The target is acyl carrier protein, a small, acidic protein that carries growing acyl chains during fatty acid synthesis.

Target sequence: MVFEKVKEIIVDQLGVDEEEITLETTFEDLGVDSLDLFQIVIEIEESFNIKIENAEDIKSVKDAVEFIEAQK

The starting binder is a nanobody (VHH) of 116 residues: QLQLVESGGGLVQAGGSMRLSCAASGTLDDYWMGWHRQAPGKQRELVAKISSKYTVYDDSVKGRFTISRDNTKNTVYLQMNSLKVEDTAVYYCAAITLYEEEWSYWGQGTQVTVSS

Co-folded model of the target and the binder:
Amino acid sequence: MVFEKVKEIIVDQLGVDEEEITLETTFEDLGVDSLDLFQIVIEIEESFNIKIENAEDIKSVKDAVEFIEAQK
Amino acid sequence: QLQLVESGGGLVQAGGSMRLSCAASGTLDDYWMGWHRQAPGKQRELVAKISSKYTVYDDSVKGRFTISRDNTKNTVYLQMNSLKVEDTAVYYCAAITLYEEEWSYWGQGTQVTVSS
């Protein structure tokens, strides 16, 4: 499930509680710096075997899920 | 429960155009909306889907069909151009939340028949 995998990646990278992660959650809300975001993007790319050319457009969990689901 | 009602189907000659509409009973937020079709004796197949940011098309309709949505009317459209006999099918509007993996809400279907 795309949402659950994205949530797992964020939890693993940031150590936040699973309950903090919804579709509406933004990386800014989580206090993510640019290095953390870059690593989250890389893990998403590897987990789903995709490339994210416009990472600046991915600001929320919903953005990531929509992008990934658009590639399938 | 999101309810979906299709309209706009009918008979059309090959090479012609037709527009399908799908009225939803609620907001389209957090959904992929899609058009599926099922020809006689065949499996139902996704034709096109749309989210708030993305559209995706089956290769067989790319360049000929356009999916769009009007969030103020909670309505999804499928503009079908350059129709071919093989496009003949019952067309279903469907919805799936971004949390789910299976299309959970379906309309009753509208028949599209393309004659040669």

The site centers on the target's C-terminal helix, around K62 to A70, and takes in the N-terminus and the loop bearing L23 and E24. Residues are numbered sequentially along each chain, not by an antibody scheme. The complexes described here are computer models, and every binding outcome is a prediction drawn from them rather than a measurement.

## Trial 1: K53S

Problem: What happens when K53S puts serine in place of a lysine in the binder's CDR2?

Solution: Predicted binding is about the same, so the starting design remains the running best. Lysine forms a salt bridge with target D63 and a hydrogen bond to the backbone of D57. Serine gives these up for hydrogen bonds with target E66, which may offset the loss.

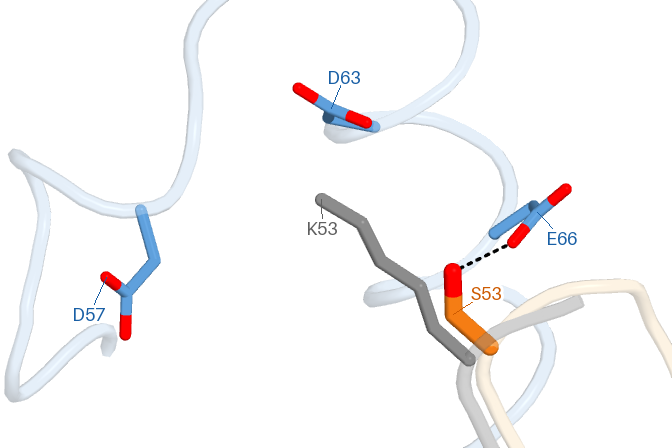
K53S is shown with the old side chain in gray, the new one in orange, and target D57, D63 and E66 in blue. The close-ups each come from a single predicted structure, whose polar contacts are dashed; the text counts only contacts that most of the models share.

## Trial 2: K49R

Problem: How does K49R, which exchanges one positive side chain for another in CDR2, affect the design?

Solution: Predicted affinity is higher, and the change is carried forward. Lysine hydrogen-bonds to the backbone of target E69, whereas arginine reaches the backbones of both E69 and K72. Its longer reach and extra hydrogen-bond donors probably suit the end of the helix, even though binder W32 stops resting against target E66.

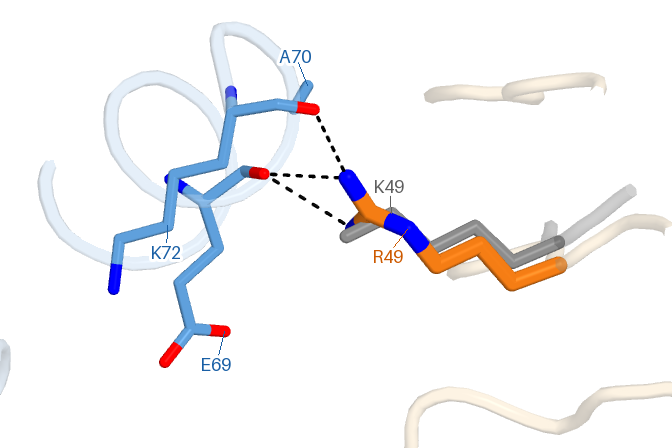
K49R is shown beside target E69, A70 and K72.

## Trial 3: Y54I

Problem: What does Y54I, from an aromatic to a branched aliphatic side chain in CDR2, do?

Solution: Predicted binding is far weaker than for the running best, and tyrosine stays. Both residues lie against target E66, F67 and A70. Elsewhere, binder W32 regains contact with target E66, while binder K53 loses a backbone hydrogen bond to it. These shifts hardly explain so large a drop, though a flat ring may fit the helix more closely.

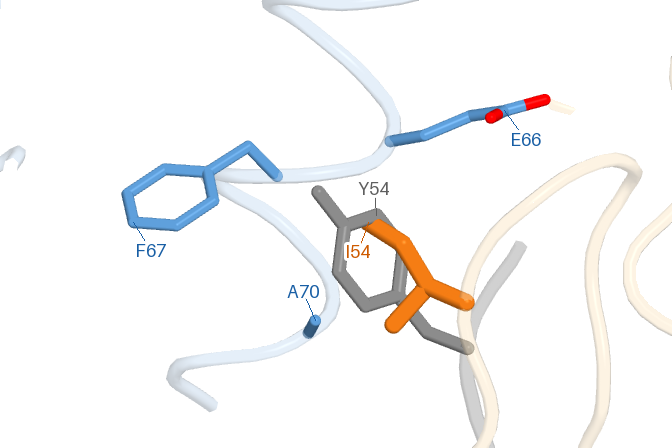
Y54I is shown with target E66, F67 and A70.

## Trial 4: V56W

Problem: How does the design fare when V56W replaces a CDR2 valine with tryptophan?

Solution: It is strongly disfavored by the calculation, so valine is kept. Valine sits against target A70, but with tryptophan the complex cannot be modeled reliably. The large ring may simply lack room.

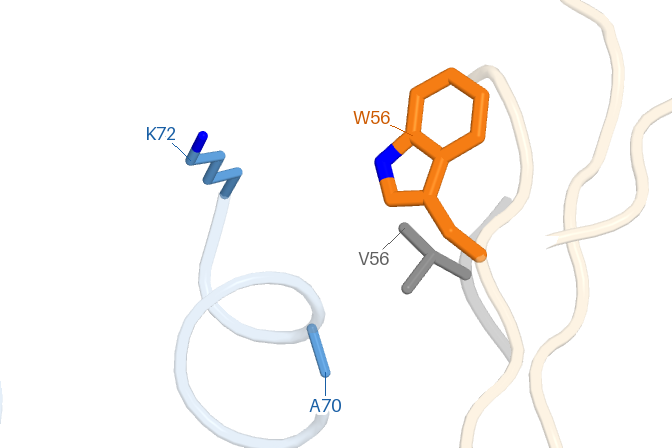
V56W appears beside target A70 and K72.

## Trial 5: E101D

Problem: What follows from E101D, which shortens an acidic side chain in CDR3?

Solution: The variant outperforms the running best in silico and takes its place. Glutamate touches target M1 and hydrogen-bonds to its backbone, while aspartate keeps the contact without the bond. The contacts do not explain the gain.

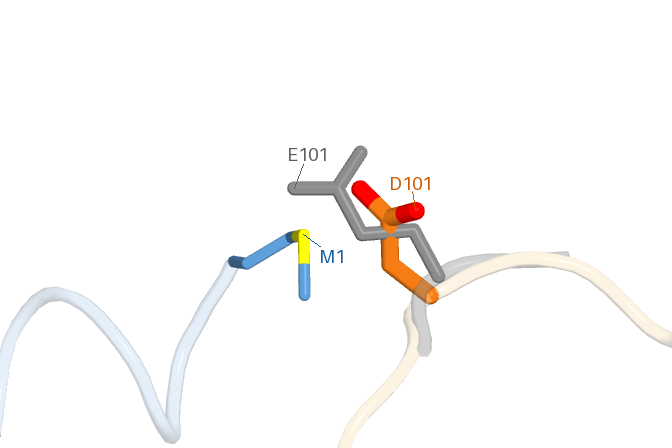
E101D is drawn next to target M1.

## Trial 6: W32I

Problem: What is the effect of W32I, from tryptophan to isoleucine in CDR1?

Solution: Predicted affinity is much lower, and the change is dropped. Tryptophan covers target E69 and A70 and hydrogen-bonds to E69. Isoleucine touches only E69 and has no side-chain donor, which suggests that the indole's breadth, its NH group or both matter here.

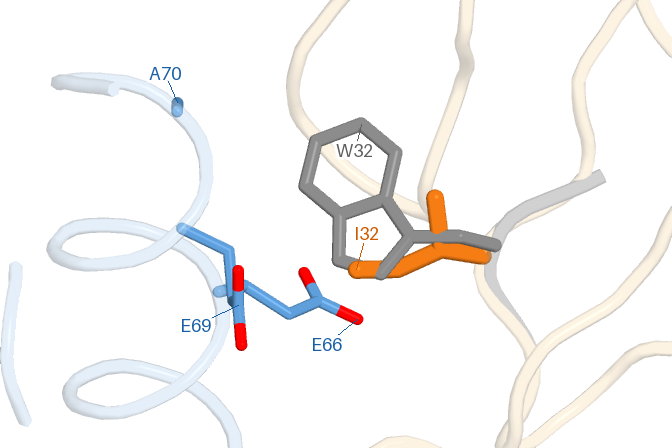
W32I is shown with target E66, E69 and A70.

## Trial 7: R49E

Problem: What happens when R49E reverses the charge at this CDR2 position?

Solution: The variant is expected to be a far weaker binder, so arginine remains. Arginine bonds to the backbones of target E69 and K72, while the glutamate variant has no dependable placement. Glutamate cannot donate those hydrogen bonds, and the acidic target probably repels it.

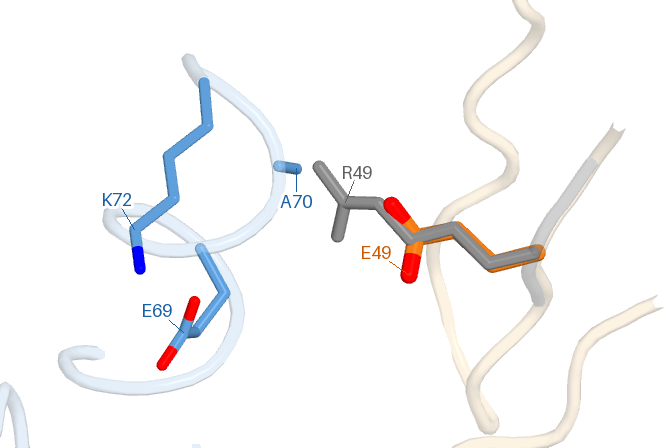
R49E appears with target E69, A70 and K72.

## Trial 8: Y54V

Problem: How does Y54V, placing a compact hydrophobic residue in CDR2, compare with the running best?

Solution: It underperforms in silico by a wide margin and is set aside. Tyrosine spans target E66, F67 and A70, but the valine model is too uncertain to assign contacts. Together with Y54I, this suggests that hydrophobic character alone is not enough.

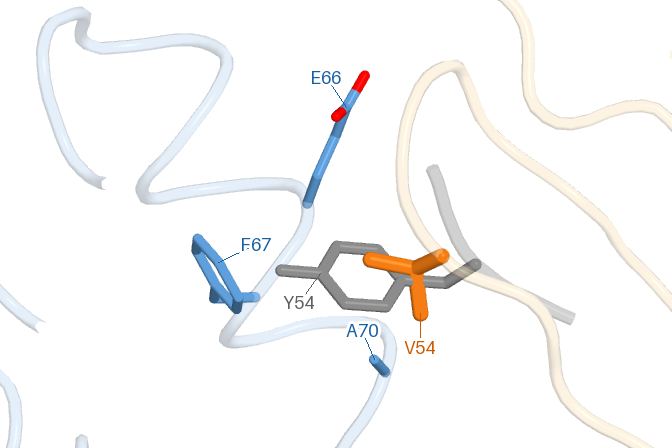
Y54V is drawn beside target E66, F67 and A70.

## Trial 9: L98W

Problem: What does L98W, which enlarges a hydrophobic residue in CDR3, bring?

Solution: Predicted binding is much weaker, and leucine is retained. Leucine nestles among target L23, K62, V65 and E66, where loop meets helix. No trustworthy arrangement emerges for tryptophan, plausibly because it is too bulky for that space.

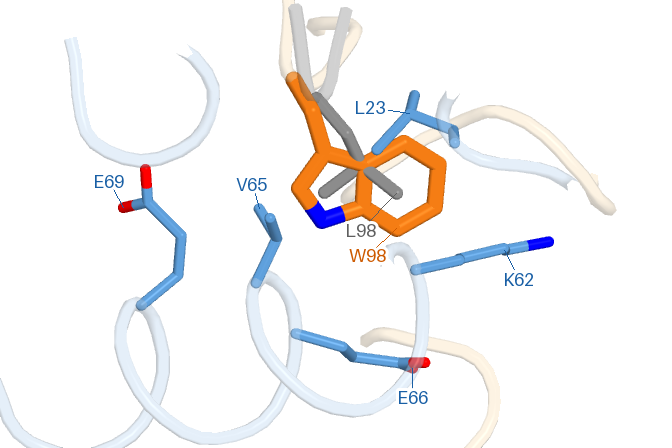
L98W is shown with target L23, K62, V65, E66 and E69.

## Trial 10: R49H

Problem: How does the design respond to R49H, from arginine to histidine in CDR2?

Solution: The calculation heavily disfavors it, and arginine stays. Where arginine engages the backbones of target E69 and K72, histidine yields no reliable model. It is shorter and mostly neutral, so the variants at this position point to a need for both reach and positive charge.

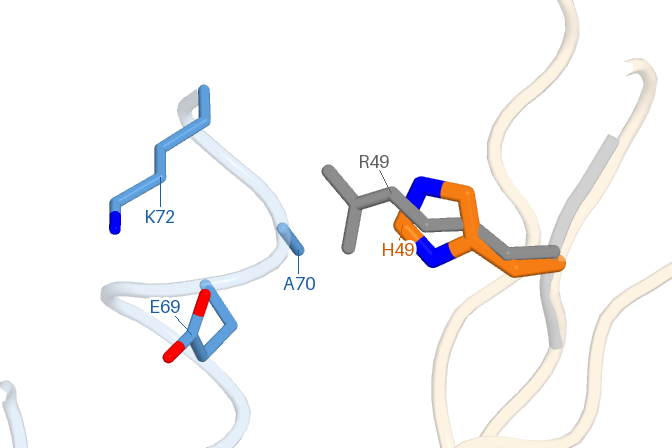
R49H is drawn with target E69, A70 and K72.

## Trial 11: K53R

Problem: What comes of K53R, which swaps a CDR2 lysine for arginine?

Solution: Predicted affinity is essentially unchanged, and the running best keeps lysine. Both residues make a salt bridge with target D63 and a backbone hydrogen bond to E66. Arginine adds a bond to the backbone of target D57, with no evident benefit.

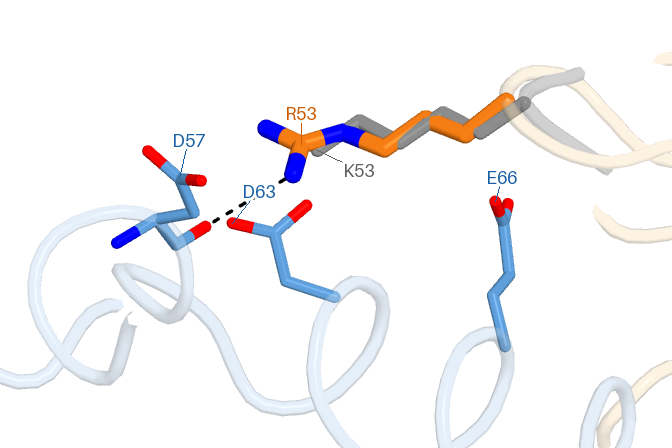
K53R appears beside target D57, D63 and E66.

## Trial 12: S52Y

Problem: What happens when S52Y puts tyrosine in place of a CDR2 serine?

Solution: Predicted affinity is lower, so serine is kept. Serine hydrogen-bonds to target E66, which tyrosine only grazes. The ring probably carries its hydroxyl too far to make that bond, and a new backbone hydrogen bond between binder D29 and target K62 apparently does not compensate.

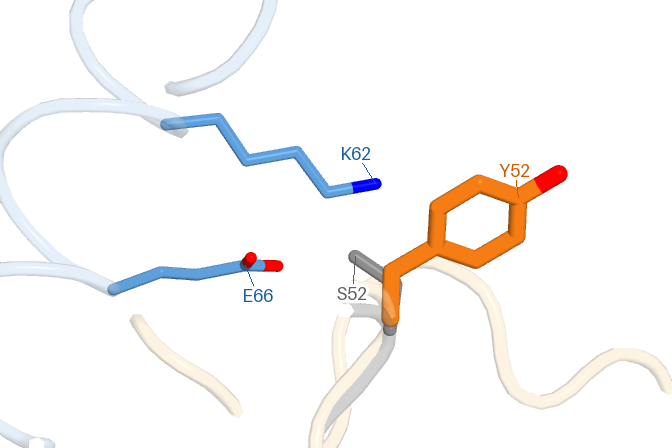
S52Y is shown with target K62 and E66.

## Trial 13: Y54S

Problem: How does Y54S, which introduces a small polar side chain in CDR2, fare?

Solution: This design is expected to be a much weaker binder and is discarded. Tyrosine rests on target E66, F67 and A70, whereas the serine variant cannot be placed with confidence. A hydroxyl alone seems no substitute, and all three replacements point to the value of the aromatic ring.

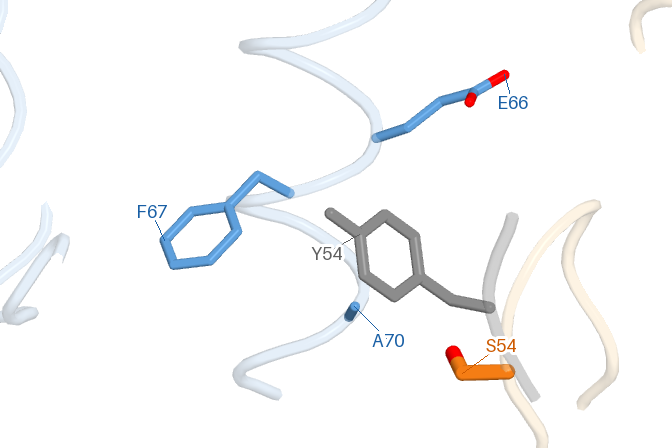
Y54S appears with target E66, F67 and A70.

## Trial 14: T97S

Problem: What is the effect of T97S, which removes a methyl group in CDR3?

Solution: Predicted binding is stronger, and the change joins K49R/E101D in the running best. Neither threonine nor serine makes lasting contact with the target, so the contacts offer no explanation. An effect on the shape of the loop bearing binder L98 and Y99 is one possibility.

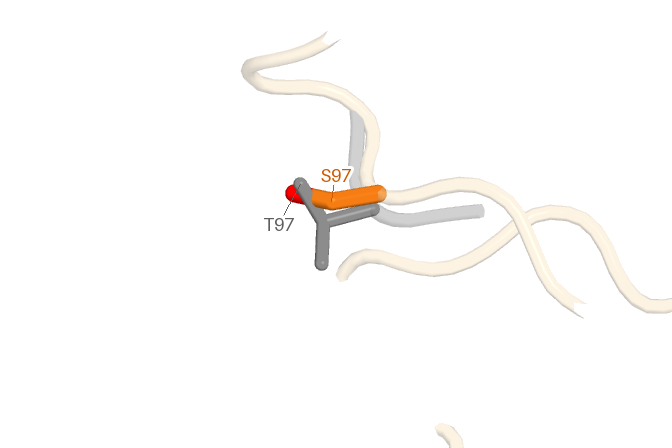
T97S is shown with no target residue near enough to draw.

## Trial 15: K53S

Problem: What does K53S in CDR2 do now that the binder carries K49R/T97S/E101D?

Solution: It again performs about as well as the running best in silico and is not adopted. Serine keeps the backbone hydrogen bond to target E66 and trades the salt bridge with D63 for another bond to E66. The salt bridge therefore looks replaceable.

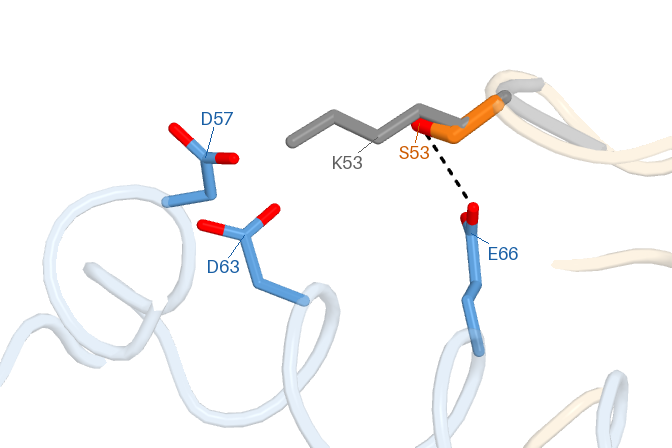
K53S is drawn with target D57, D63 and E66.

## Trial 16: E100D

Problem: How does E100D, from glutamate to aspartate in CDR3, affect the design?

Solution: The calculation neither favors nor disfavors it, so glutamate remains. Either side chain merely brushes target E69, consistent with a peripheral position where length matters little.

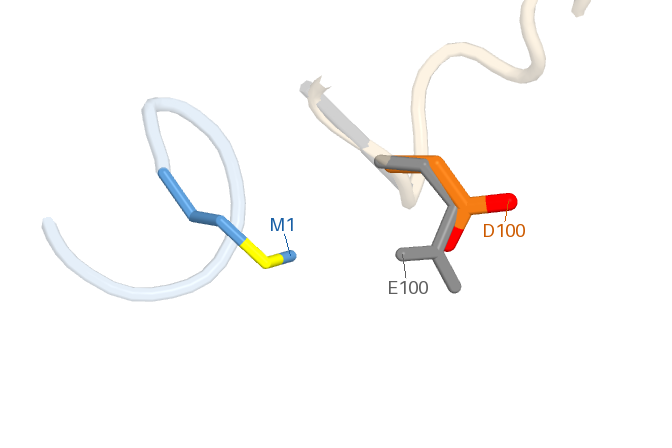
E100D is shown with target M1.

## Trial 17: D30W

Problem: What follows when D30W replaces an acidic CDR1 residue with tryptophan?

Solution: Predicted binding stays about level, and aspartate is retained. Aspartate touches target L23 and forms a salt bridge with K62, but lies near the like charge of E24. Tryptophan lies against all three, and binder S52 gains hydrogen bonds with target K62 and E66. The added contact and relief of repulsion may balance the lost salt bridge.

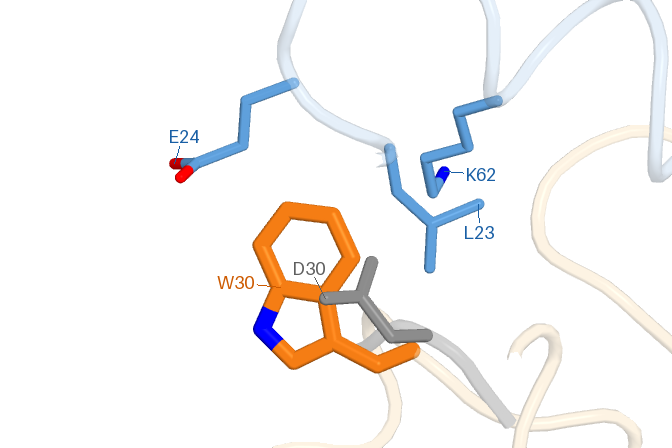
D30W appears beside target L23, E24 and K62.

## The overall best

The best design carries K49R/T97S/E101D. Its predicted binding is far stronger than that of the starting design, and its interface is modeled with confidence.

Final sequence: QLQLVESGGGLVQAGGSMRLSCAASGTLDDYWMGWHRQAPGKQRELVARISSKYTVYDDSVKGRFTISRDNTKNTVYLQMNSLKVEDTAVYYCAAISLYEDEWSYWGQGTQVTVSS

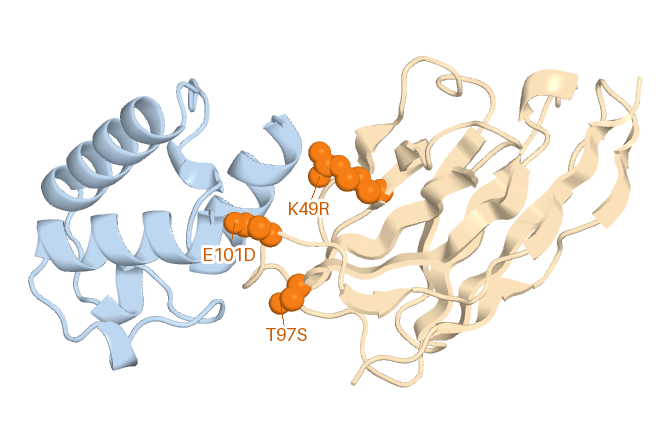
The whole final complex is shown with the target in pale blue, the binder in pale orange, and the side chains that differ from the start as orange spheres.

## What this target wants

The predictions favor a binder that covers the target's C-terminal helix with aromatic side chains and grips its end with a long, positive hydrogen-bond donor. Binder W32 lies over target E69 and A70, binder Y54 over target E66, F67 and A70, and binder R49 bonds to the target backbone at E69 and K72. Around these, the calculation prefers modest size: valine at binder position 56, leucine at 98, and serine at 52, which joins binder S51 in hydrogen-bonding to target E66. Binder Y99 contacts target F3 and L23, although neither it nor S51 is varied here.

In CDR3, serine at 97 and aspartate at 101 are favored for reasons the contacts leave open, while binder positions 30, 53 and 100 tolerate the replacements tried. The predictions argue against removing the rings at 32 and 54, putting an acidic or shorter, mostly neutral residue at 49, and adding large aromatic side chains at 52, 56 or 98.